Researcher: A tryptophan stands out on a helix at the binding site of this target, an SRPBCC family protein from Microbacteriaceae. The binder is a 74-residue minibinder that meets it with two helices.

Target sequence: MHTAERRIAVSPAVVVRVLSDARSLAAWNPALGPIRPADARVVVGRPYRTVIRGFLPAVVTFTRVDETAVEYRLEGAGAQETGRWLIDRTADGASVVTHAFEHAGALLVVFRRAFVLVADWRLERLDHEARALVA

Starting binder: DLEDKRRRYRRLRAEMEPAFAALAAALERLRKRGGKRADRALRALDRLSRAKDRIFDYPDEQFDESERLRAERQ

In silico complex, binder last:
């Protein structure tokens, strides 16, 4: 289990908008190549094709998308990730976002120590992208 | 903090490099004796070594990007 938390000075609706836009997912989550199909809002249950880090074909499936949570599964040969983004609204209308994910498959488990900061990096990139959207 | 984390990732990668090199050298010696199993093992090791490089190139890129983003906030 990898987990991190970050306050992001935008509303939960803006956070979900960034998390659910397949057209820009690769821009702030650079482990992924371009997403196909490039939906402006992902459809729960629809398979989205990508390439992990330029070498491993994979499919992302979203299992929940709303203002309180975005959940997904990423599946490639020897590499599986199950993850979630939990979105709490603060009293001043901003968001506290918790990202957590788990890895399975020999490729990711063997190198698990390389992923300990990935949640923090994803949150930092998400924060940057979300702020740019409302600027 | 960020520099300490970057050093940790570079040390982790550096710890793995000699092990891959030593195994490759051992398998090359076995291949010179005519071992077909050594050929398959060398190809598998090469694939795993390339995956390792892809996995560890990412942290260095992310540390550089984090520094850029933090500098933009001021």
């Amino acid at each position: 289990m990898h987990t991190a938390e970050r306050r992001i000075a935008v509303s939960p609706a803006v956070v979900v908008r960034v998390l659910s836009d397949a057209r820009s997912l690769a821009a702030w989550n650079p482990a992924l190549g371009p997403i196909r199909p490039a939906d402006a809002r992902v459809v729960v249950g629809r398979p989205y094709r990508t390439v992990i880090r330029g070498f491993l074909p994979a499919v992302v499936t979203f299992t929940r998308v709303d203002e309180t949570a975005v959940e997904y599964r990423l599946e490639g040969a020897g590499a599986q990730e199950t993850g979630r983004w939990l979105i709490d609204r603060t009293a001043d209308g901003a968001s506290v976002v918790t990202h957590a994910f788990e890895h399975a498959g020999a490729l990711l488990v063997v190198f698990r120590r390389a992923f300990v900061l990935v949640a923090d990096w994803r949150l930092e990139r998400l924060d940057h992208e979300a702020r740019a959207l409302v600027a | 903090d960020l520099e300490d984390k970057r050093r940790r990732y570079r040390r982790l990668r550096a710890e793995m490099e000699p092990a891959f090199a030593a195994l490759a050298a051992a398998l090359e010696r076995l291949r010179k004796r005519g071992g077909k199993r050594a050929d398959r093992a060398l190809r598998a090791l090469d694939r795993l070594s390339r995956a390792k490089d892809r996995i560890f190139d990412y942290p260095d890129e992310q540390f550089d990007e984090s520094e850029r983003l933090r500098a933009e906030r001021q």

How do they fit together?

Modeller: All structures and binding outcomes here are computed predictions, not laboratory measurements. The tryptophan, target Trp121, belongs to a nonpolar surface that includes Phe111, Ala114, Phe115 and Leu117, with the charged Arg53, Glu124, Arg125 and Asp127 nearby. The binder's second helix makes most of the contacts.

Researcher: In the binder's first helix, Leu12 rests against target Arg113. Does Leu12Tyr reduce affinity?

Modeller: Yes, predicted affinity decreases, so the starting design remains the current lead. This candidate cannot be placed reliably on the target, which leaves no contacts to explain the loss.

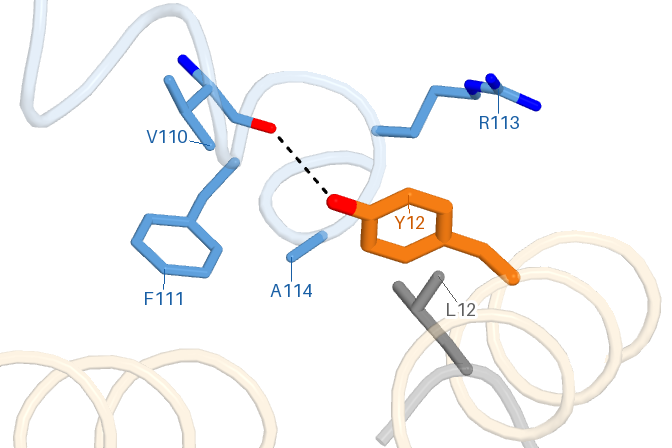
Leu12Tyr near target Arg113 and Ala114, with the old side chain gray, the new one orange and target residues blue. Dashes in these pictures mark polar contacts in a single prediction; the text goes by what most predictions agree on, which may be fewer bonds.

Researcher: Binder Lys5, in the first helix, touches target Leu117, and binder Pro59, in the second, touches target Trp121. Does combining Lys5Gln, Leu12Tyr and Pro59Ile favour or disfavour binding?

Modeller: It strongly favours predicted binding, and this becomes the current lead. Gln5 keeps target Leu117, while Tyr12 and Ile59 keep their predecessors' partners and both add target Ala114. Binder Tyr9 loses its hydrogen bonds to the backbone of target Ala114 and Val116. Replacing proline may steady the helix and help the tyrosine fit, but this candidate cannot divide the credit.

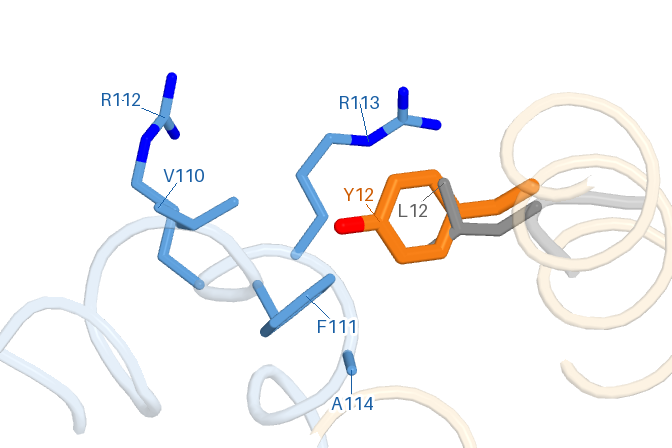
Leu12Tyr, one of the combined edits, beside target Phe111, Arg113 and Ala114.

Researcher: Binder Ile55, in the second helix, sits against target Phe111 and Phe115. Is the Ile55Tyr candidate predicted to bind more strongly?

Modeller: No, it is predicted to bind far more weakly, and no dependable arrangement emerges. A long ring with a polar tip probably fits poorly against those phenylalanines.

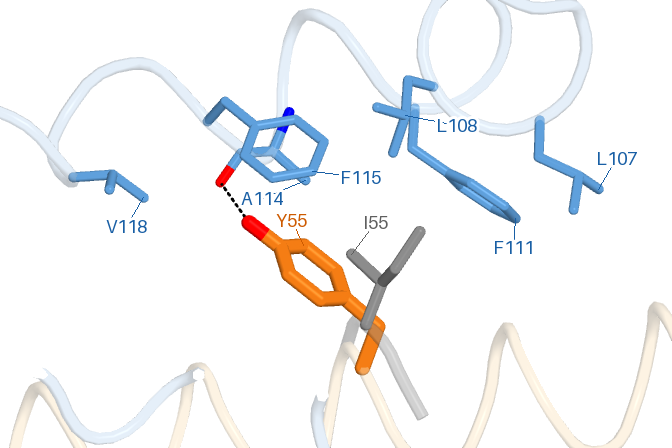
Ile55Tyr among target Leu107, Phe111 and Phe115.

Researcher: Near the binder's end, Arg73 forms a salt bridge with target Asp127 but lies close to the target's positive Arg6 and Arg131. How does binding shift, if at all, with Arg73Asn?

Modeller: It shifts downward in the prediction. Asn73 finds no lasting partner, which suggests that the salt bridge is worth more than the nearby repulsion costs.

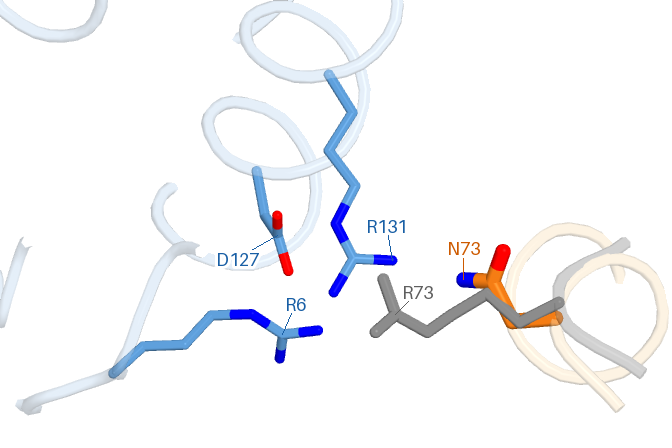
Arg73Asn with target Arg6, Asp127 and Arg131.

Researcher: The current lead's Tyr12 lies against target Arg113 and Ala114. How would reverting it, Tyr12Leu, change the interaction?

Modeller: It would be expected to weaken it greatly, so Tyr12 stays. Leucine keeps target Arg113 but loses Ala114. The tyrosine is thus unfavourable alone yet valuable alongside binder Gln5 and Ile59, perhaps because that setting lets its ring settle onto the target helix.

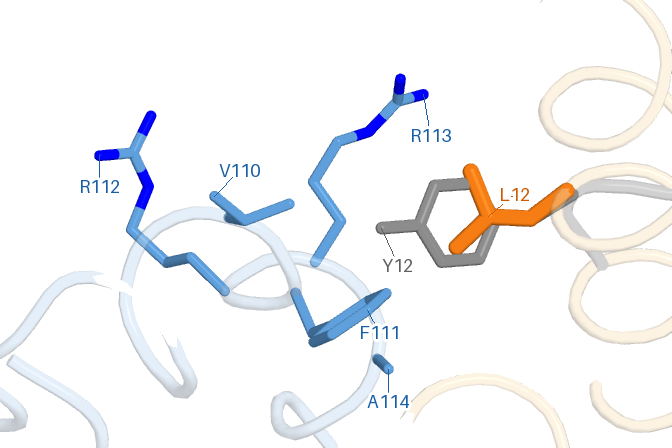
Tyr12Leu beside target Arg113 and Ala114.

Researcher: Binder Glu61, in the second helix, pairs with the opposite charge of target Arg53. Is binding gained or reduced with Glu61Asp?

Modeller: Neither; predicted binding is about the same, and the current lead keeps Glu61. Aspartate makes the same salt bridge, so either length of acid seems adequate.

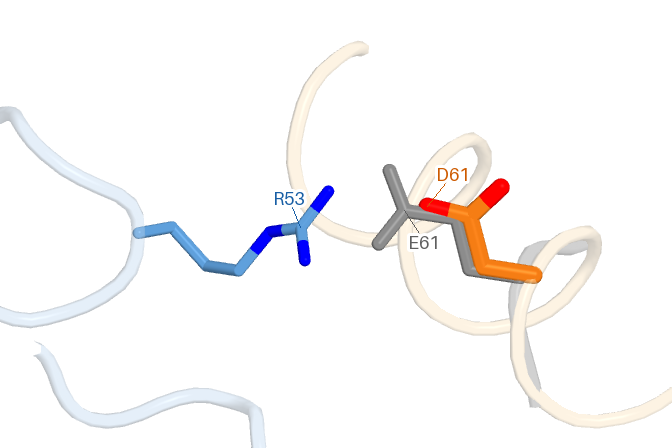
Glu61Asp next to target Arg53.

Researcher: Met16, in the binder's first helix, leans on target Phe111. Does Met16Thr reduce affinity?

Modeller: No, predicted affinity increases, and Thr16 joins the current lead. The contacts don't explain this: threonine makes no consistent contact with the target, and binder Phe56 loses its contact with target Ala114.

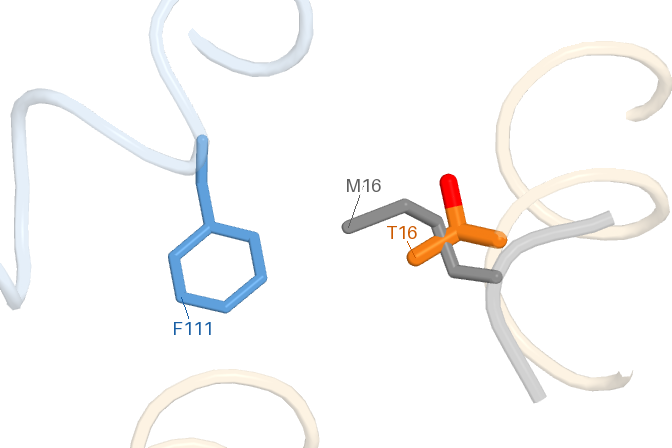
Met16Thr near target Phe111.

Researcher: Binder Gln5 touches target Leu117, and Glu61 has its salt bridge. Binder Arg54, in the second helix, lies on target Phe55 and hydrogen-bonds to the backbone of target Arg53. Do Gln5Val, Arg54Trp and Glu61Tyr together favour or disfavour binding?

Modeller: They disfavour it in the model. Val5 keeps target Leu117, Trp54 spreads over target Ile52, Arg53, Phe55 and Leu108, and Tyr61 meets target Pro30. The added packing probably fails to repay the lost hydrogen bond and salt bridge, though no edit is isolated.

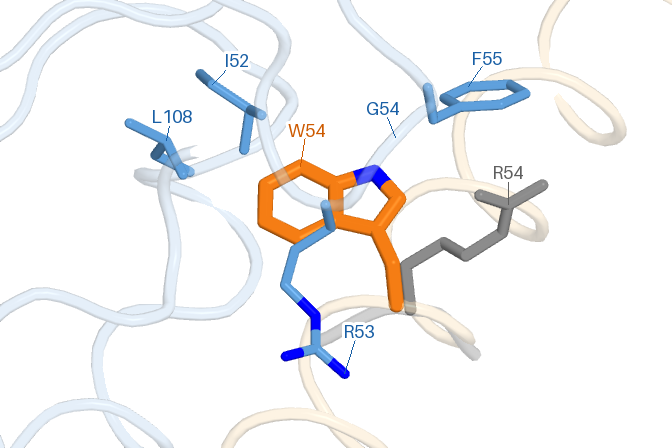
Arg54Trp against target Ile52, Arg53, Phe55 and Leu108.

Researcher: Binder Tyr12 covers target Arg113 and Ala114. On the binder's second helix, Ala51 touches target Leu107, and Tyr58 meets target Pro30, Ala31 and Arg53. Is a candidate with Tyr12Gln, Ala51Phe and Tyr58Phe predicted to bind more strongly?

Modeller: No, its predicted binding is much weaker. Gln12 only grazes target Arg113, although Phe51 adds target Phe55, Leu108 and Phe111, and Phe58 adds target Val118. Binder Arg54 loses its hydrogen bond. Removing the ring at 12, crowding at 51 and removing the hydroxyl at 58 could all contribute.

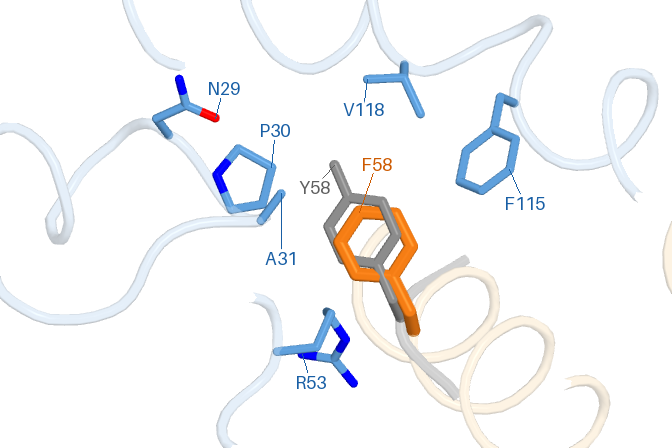
Tyr58Phe with target Pro30, Ala31, Arg53 and Val118.

Researcher: Earlier in that binder helix, Arg47 brushes target Leu107, Leu48 contacts target Leu107 and Val110, and Lys52 lies along target Phe111. Can you tell me how binding shifts with Arg47Asn, Leu48Met and Lys52Phe?

Modeller: Computed binding shifts sharply downward. Asn47 has no stable contact, Met48 only skims target Val110 and Phe111, and Phe52 stays on that phenylalanine. Binder Tyr9 gains hydrogen bonds to the target backbone while binder Arg54 loses its own. Looser packing on this nonpolar patch is a plausible cause, but the blame cannot be assigned to one edit.

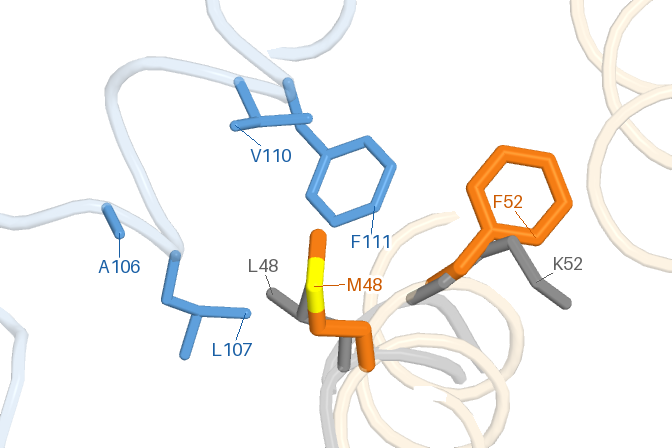
Leu48Met and Lys52Phe facing target Leu107, Val110 and Phe111.

Researcher: Binder Tyr58 sits on target Pro30, Ala31 and Arg53, Ile59 on target Ala114 and Trp121, and Leu69, further along, on target Glu124 and His128. How would Tyr58Ile, Ile59Thr and Leu69Ala change the interaction?

Modeller: They would weaken it severely, by prediction. The binder's placement is too uncertain to describe, but shrinking these side chains together probably strips away too much nonpolar surface.

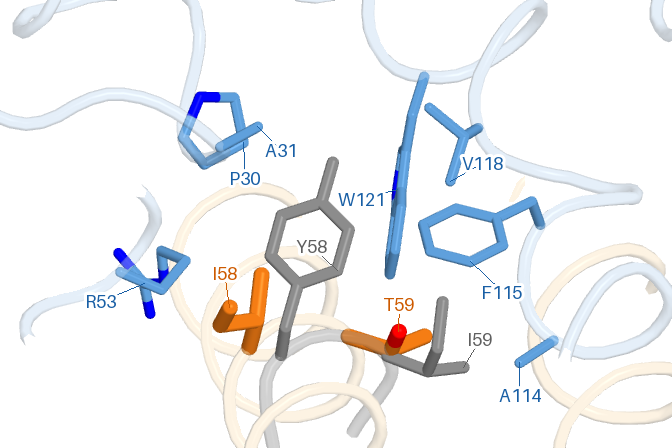
Tyr58Ile and Ile59Thr near target Pro30, Arg53, Ala114 and Trp121.

Researcher: Binder Lys52 lies along target Phe111. Is binding gained or reduced with Lys52Leu alone?

Modeller: Greatly reduced, in the prediction. Leucine still touches that ring, but binder Ile55 loses it, binder Ala51 leaves target Leu107, and binder Arg54 loses its hydrogen bond. Lysine's slender, flexible chain may cover the ring without displacing its neighbours as a branched one seems to.

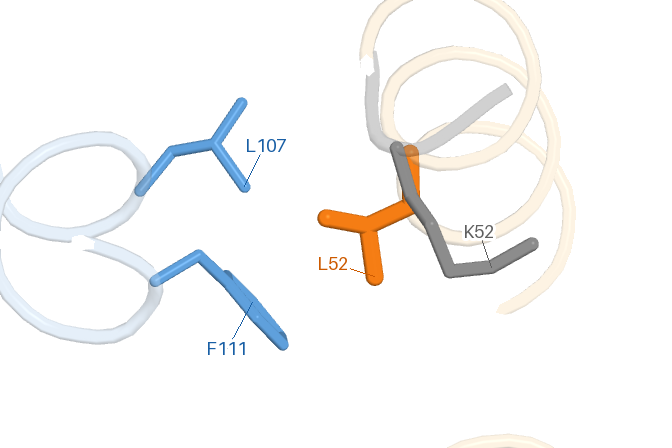
Lys52Leu beside target Leu107 and Phe111.

Researcher: Leu2, at the binder's start, has a glancing contact with target Trp121. Binder Tyr12 covers target Arg113 and Ala114, and Ser66, in the second helix, hydrogen-bonds to target Glu124. Do Leu2Asn, Tyr12Phe and Ser66Gly reduce affinity?

Modeller: Yes, predicted affinity falls steeply, and the modelled complex is unreliable. Glycine cannot make serine's side-chain hydrogen bond and tends to loosen helices, and phenylalanine lacks tyrosine's hydroxyl, but which edit matters is unresolved.

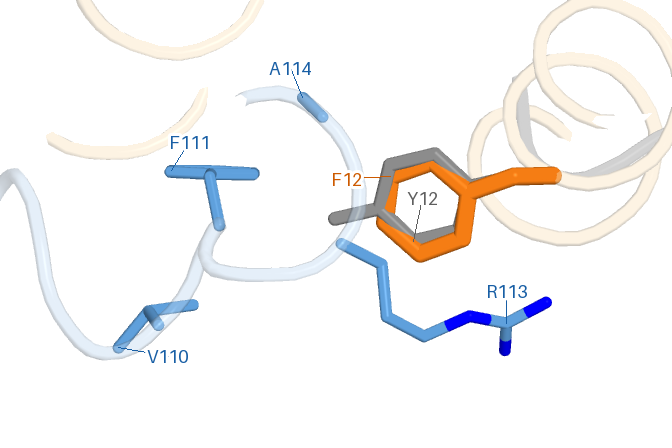
Tyr12Phe near target Arg113 and Ala114.

Researcher: Binder Tyr58 meets the target's loop residues Pro30, Ala31 and Arg53. Does Tyr58Phe by itself favour or disfavour binding?

Modeller: It disfavours predicted binding. The ring keeps the same partners, and binder Gln62 gains contacts with target Pro30 and Arg125, but binder Ala51 leaves target Leu107 and binder Arg54's hydrogen bond goes. The hydroxyl may help seat the helix, although it shows no hydrogen bond to the target itself.

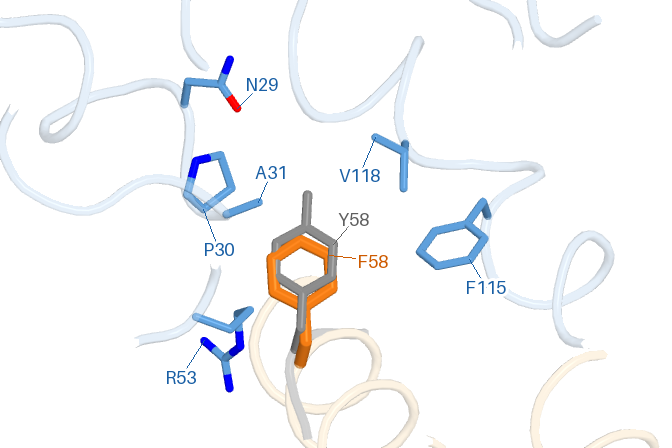
Tyr58Phe against target Pro30, Ala31 and Arg53.

Researcher: Back to binder Ile55, on target Phe111 and Phe115. Is Ile55Trp predicted to bind more strongly?

Modeller: No, it is expected to bind far more weakly. Tryptophan keeps target Phe115 but trades Phe111 for Ala31 and Arg53. Binder Ala51 again leaves target Leu107, and binder Arg54 loses its hydrogen bond, suggesting that the ring is too bulky for isoleucine's place.

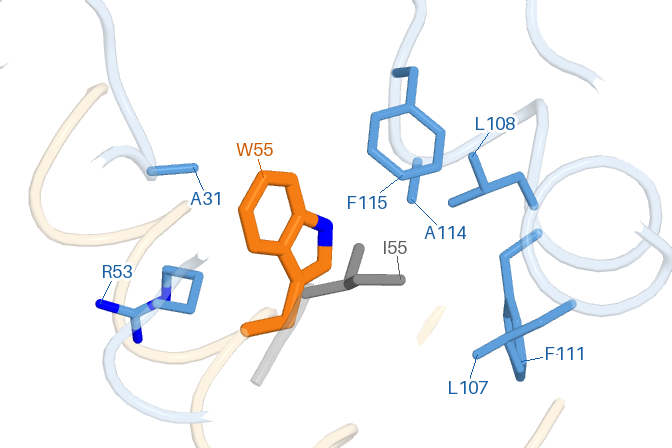
Ile55Trp among target Ala31, Arg53, Phe111 and Phe115.

Researcher: How does binding shift, if at all, with Ile55Asn, facing those same phenylalanines?

Modeller: It shifts far downward in the model, with no trustworthy placement. Asparagine is near isoleucine in size, but burying its amide against nonpolar rings is probably costly.

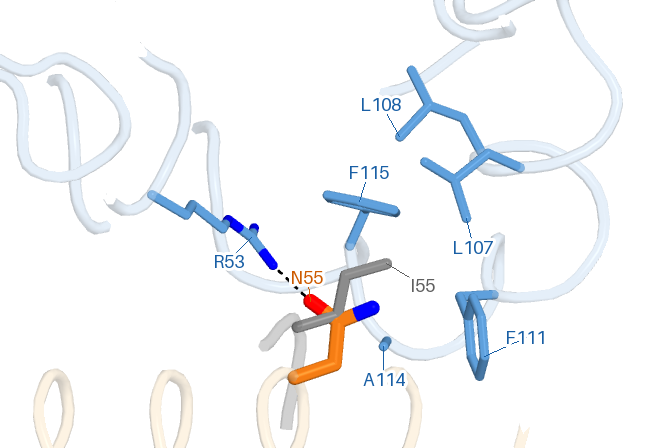
Ile55Asn near target Phe111, Ala114 and Phe115.

Researcher: And how would Ile55Leu, which swaps that isoleucine for its isomer, change the interaction?

Modeller: It would be predicted to weaken it greatly. Leucine touches target Phe111 and Phe115 and adds Ala114, yet binder Arg54 loses its hydrogen bond. Taken with the other replacements, this suggests that the position needs isoleucine's particular branching as well as its nonpolar character.

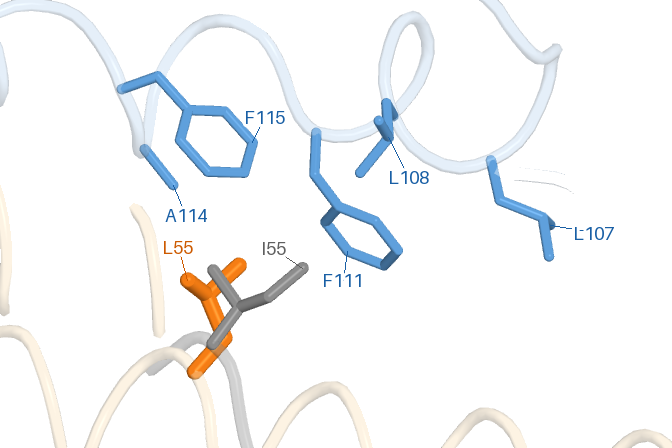
Ile55Leu against target Phe111, Ala114 and Phe115.

Researcher: Binder Arg47 only brushes target Leu107. Is binding gained or reduced with Arg47Asn alone?

Modeller: Reduced, as computed. Asn47 holds no regular contact. Binder Phe56 regains target Ala114, but binder Arg54 loses its hydrogen bond and binder Leu69 leaves target Glu124. The long arginine may help position the helix, though its own light contact explains little.

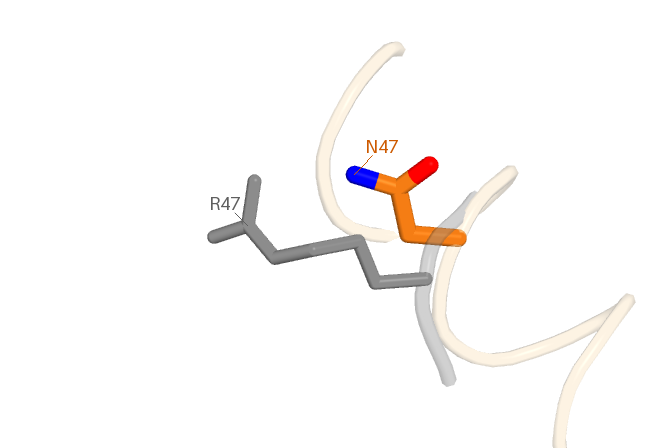
Arg47Asn on the binder, with no target residue near enough to be drawn.

Researcher: Binder Glu65, in the second helix, rests against target Arg125. Does Glu65Asp reduce affinity?

Modeller: No, predicted affinity increases, and this candidate becomes the current lead. Asp65 keeps the contact and adds a salt bridge to that arginine, probably because the shorter chain places its charge better. Binder Arg47 also settles on target Leu107 and hydrogen-bonds to the backbone of target Ala77, while binder Arg50 reaches target Phe55.

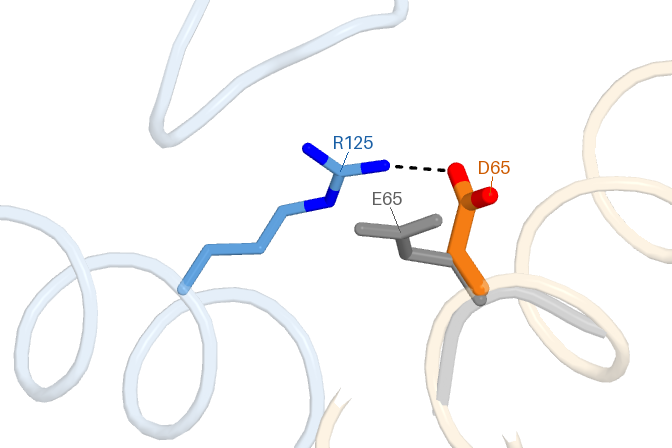
Glu65Asp beside target Arg125.

Researcher: Which design comes out best overall?

Modeller: The one carrying Lys5Gln, Leu12Tyr, Met16Thr, Pro59Ile and Glu65Asp. It is predicted to bind far better than the start, and its interface is modelled with confidence.

Final binder: DLEDQRRRYRRYRAETEPAFAALAAALERLRKRGGKRADRALRALDRLSRAKDRIFDYIDEQFDDSERLRAERQ

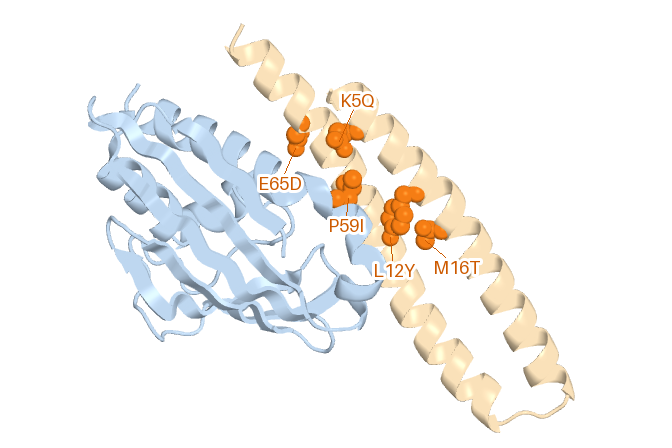
The whole final complex, with the target pale blue, the binder pale orange and side chains that differ from the start as orange spheres.

Researcher: What does this target want from a binder?

Modeller: The predictions favour a closely fitted nonpolar centre. Binder Ile55 suits target Phe111 and Phe115, supported by Leu48, a small Ala51 and a flexible Lys52 on the same binder helix. Binder Ile59 and Phe63 cover target Trp121, and Tyr58, hydroxyl included, suits the target loops at Pro30 and Arg53. Binder Tyr12 pays off over target Arg113 and Ala114 when accompanied by binder Gln5 and Ile59, while position 16 does better with threonine than methionine.

Around that centre, they favour complementary polar groups: binder Glu61 or Asp61 for target Arg53, Asp65 for target Arg125, Ser66 and Arg70 for target Glu124, and Arg73 for target Asp127. Binder Arg47 and Arg54 hydrogen-bond to the target backbone, and the latter bond disappears in many candidates with weaker predicted binding.

They argue against aromatic, polar or differently branched replacements at binder position 55, leucine at 52, asparagine in place of Arg47 or Arg73, and trimming several packing residues at once. Extra nonpolar contact is not favoured when it comes at the cost of the hydrogen bond to target Arg53.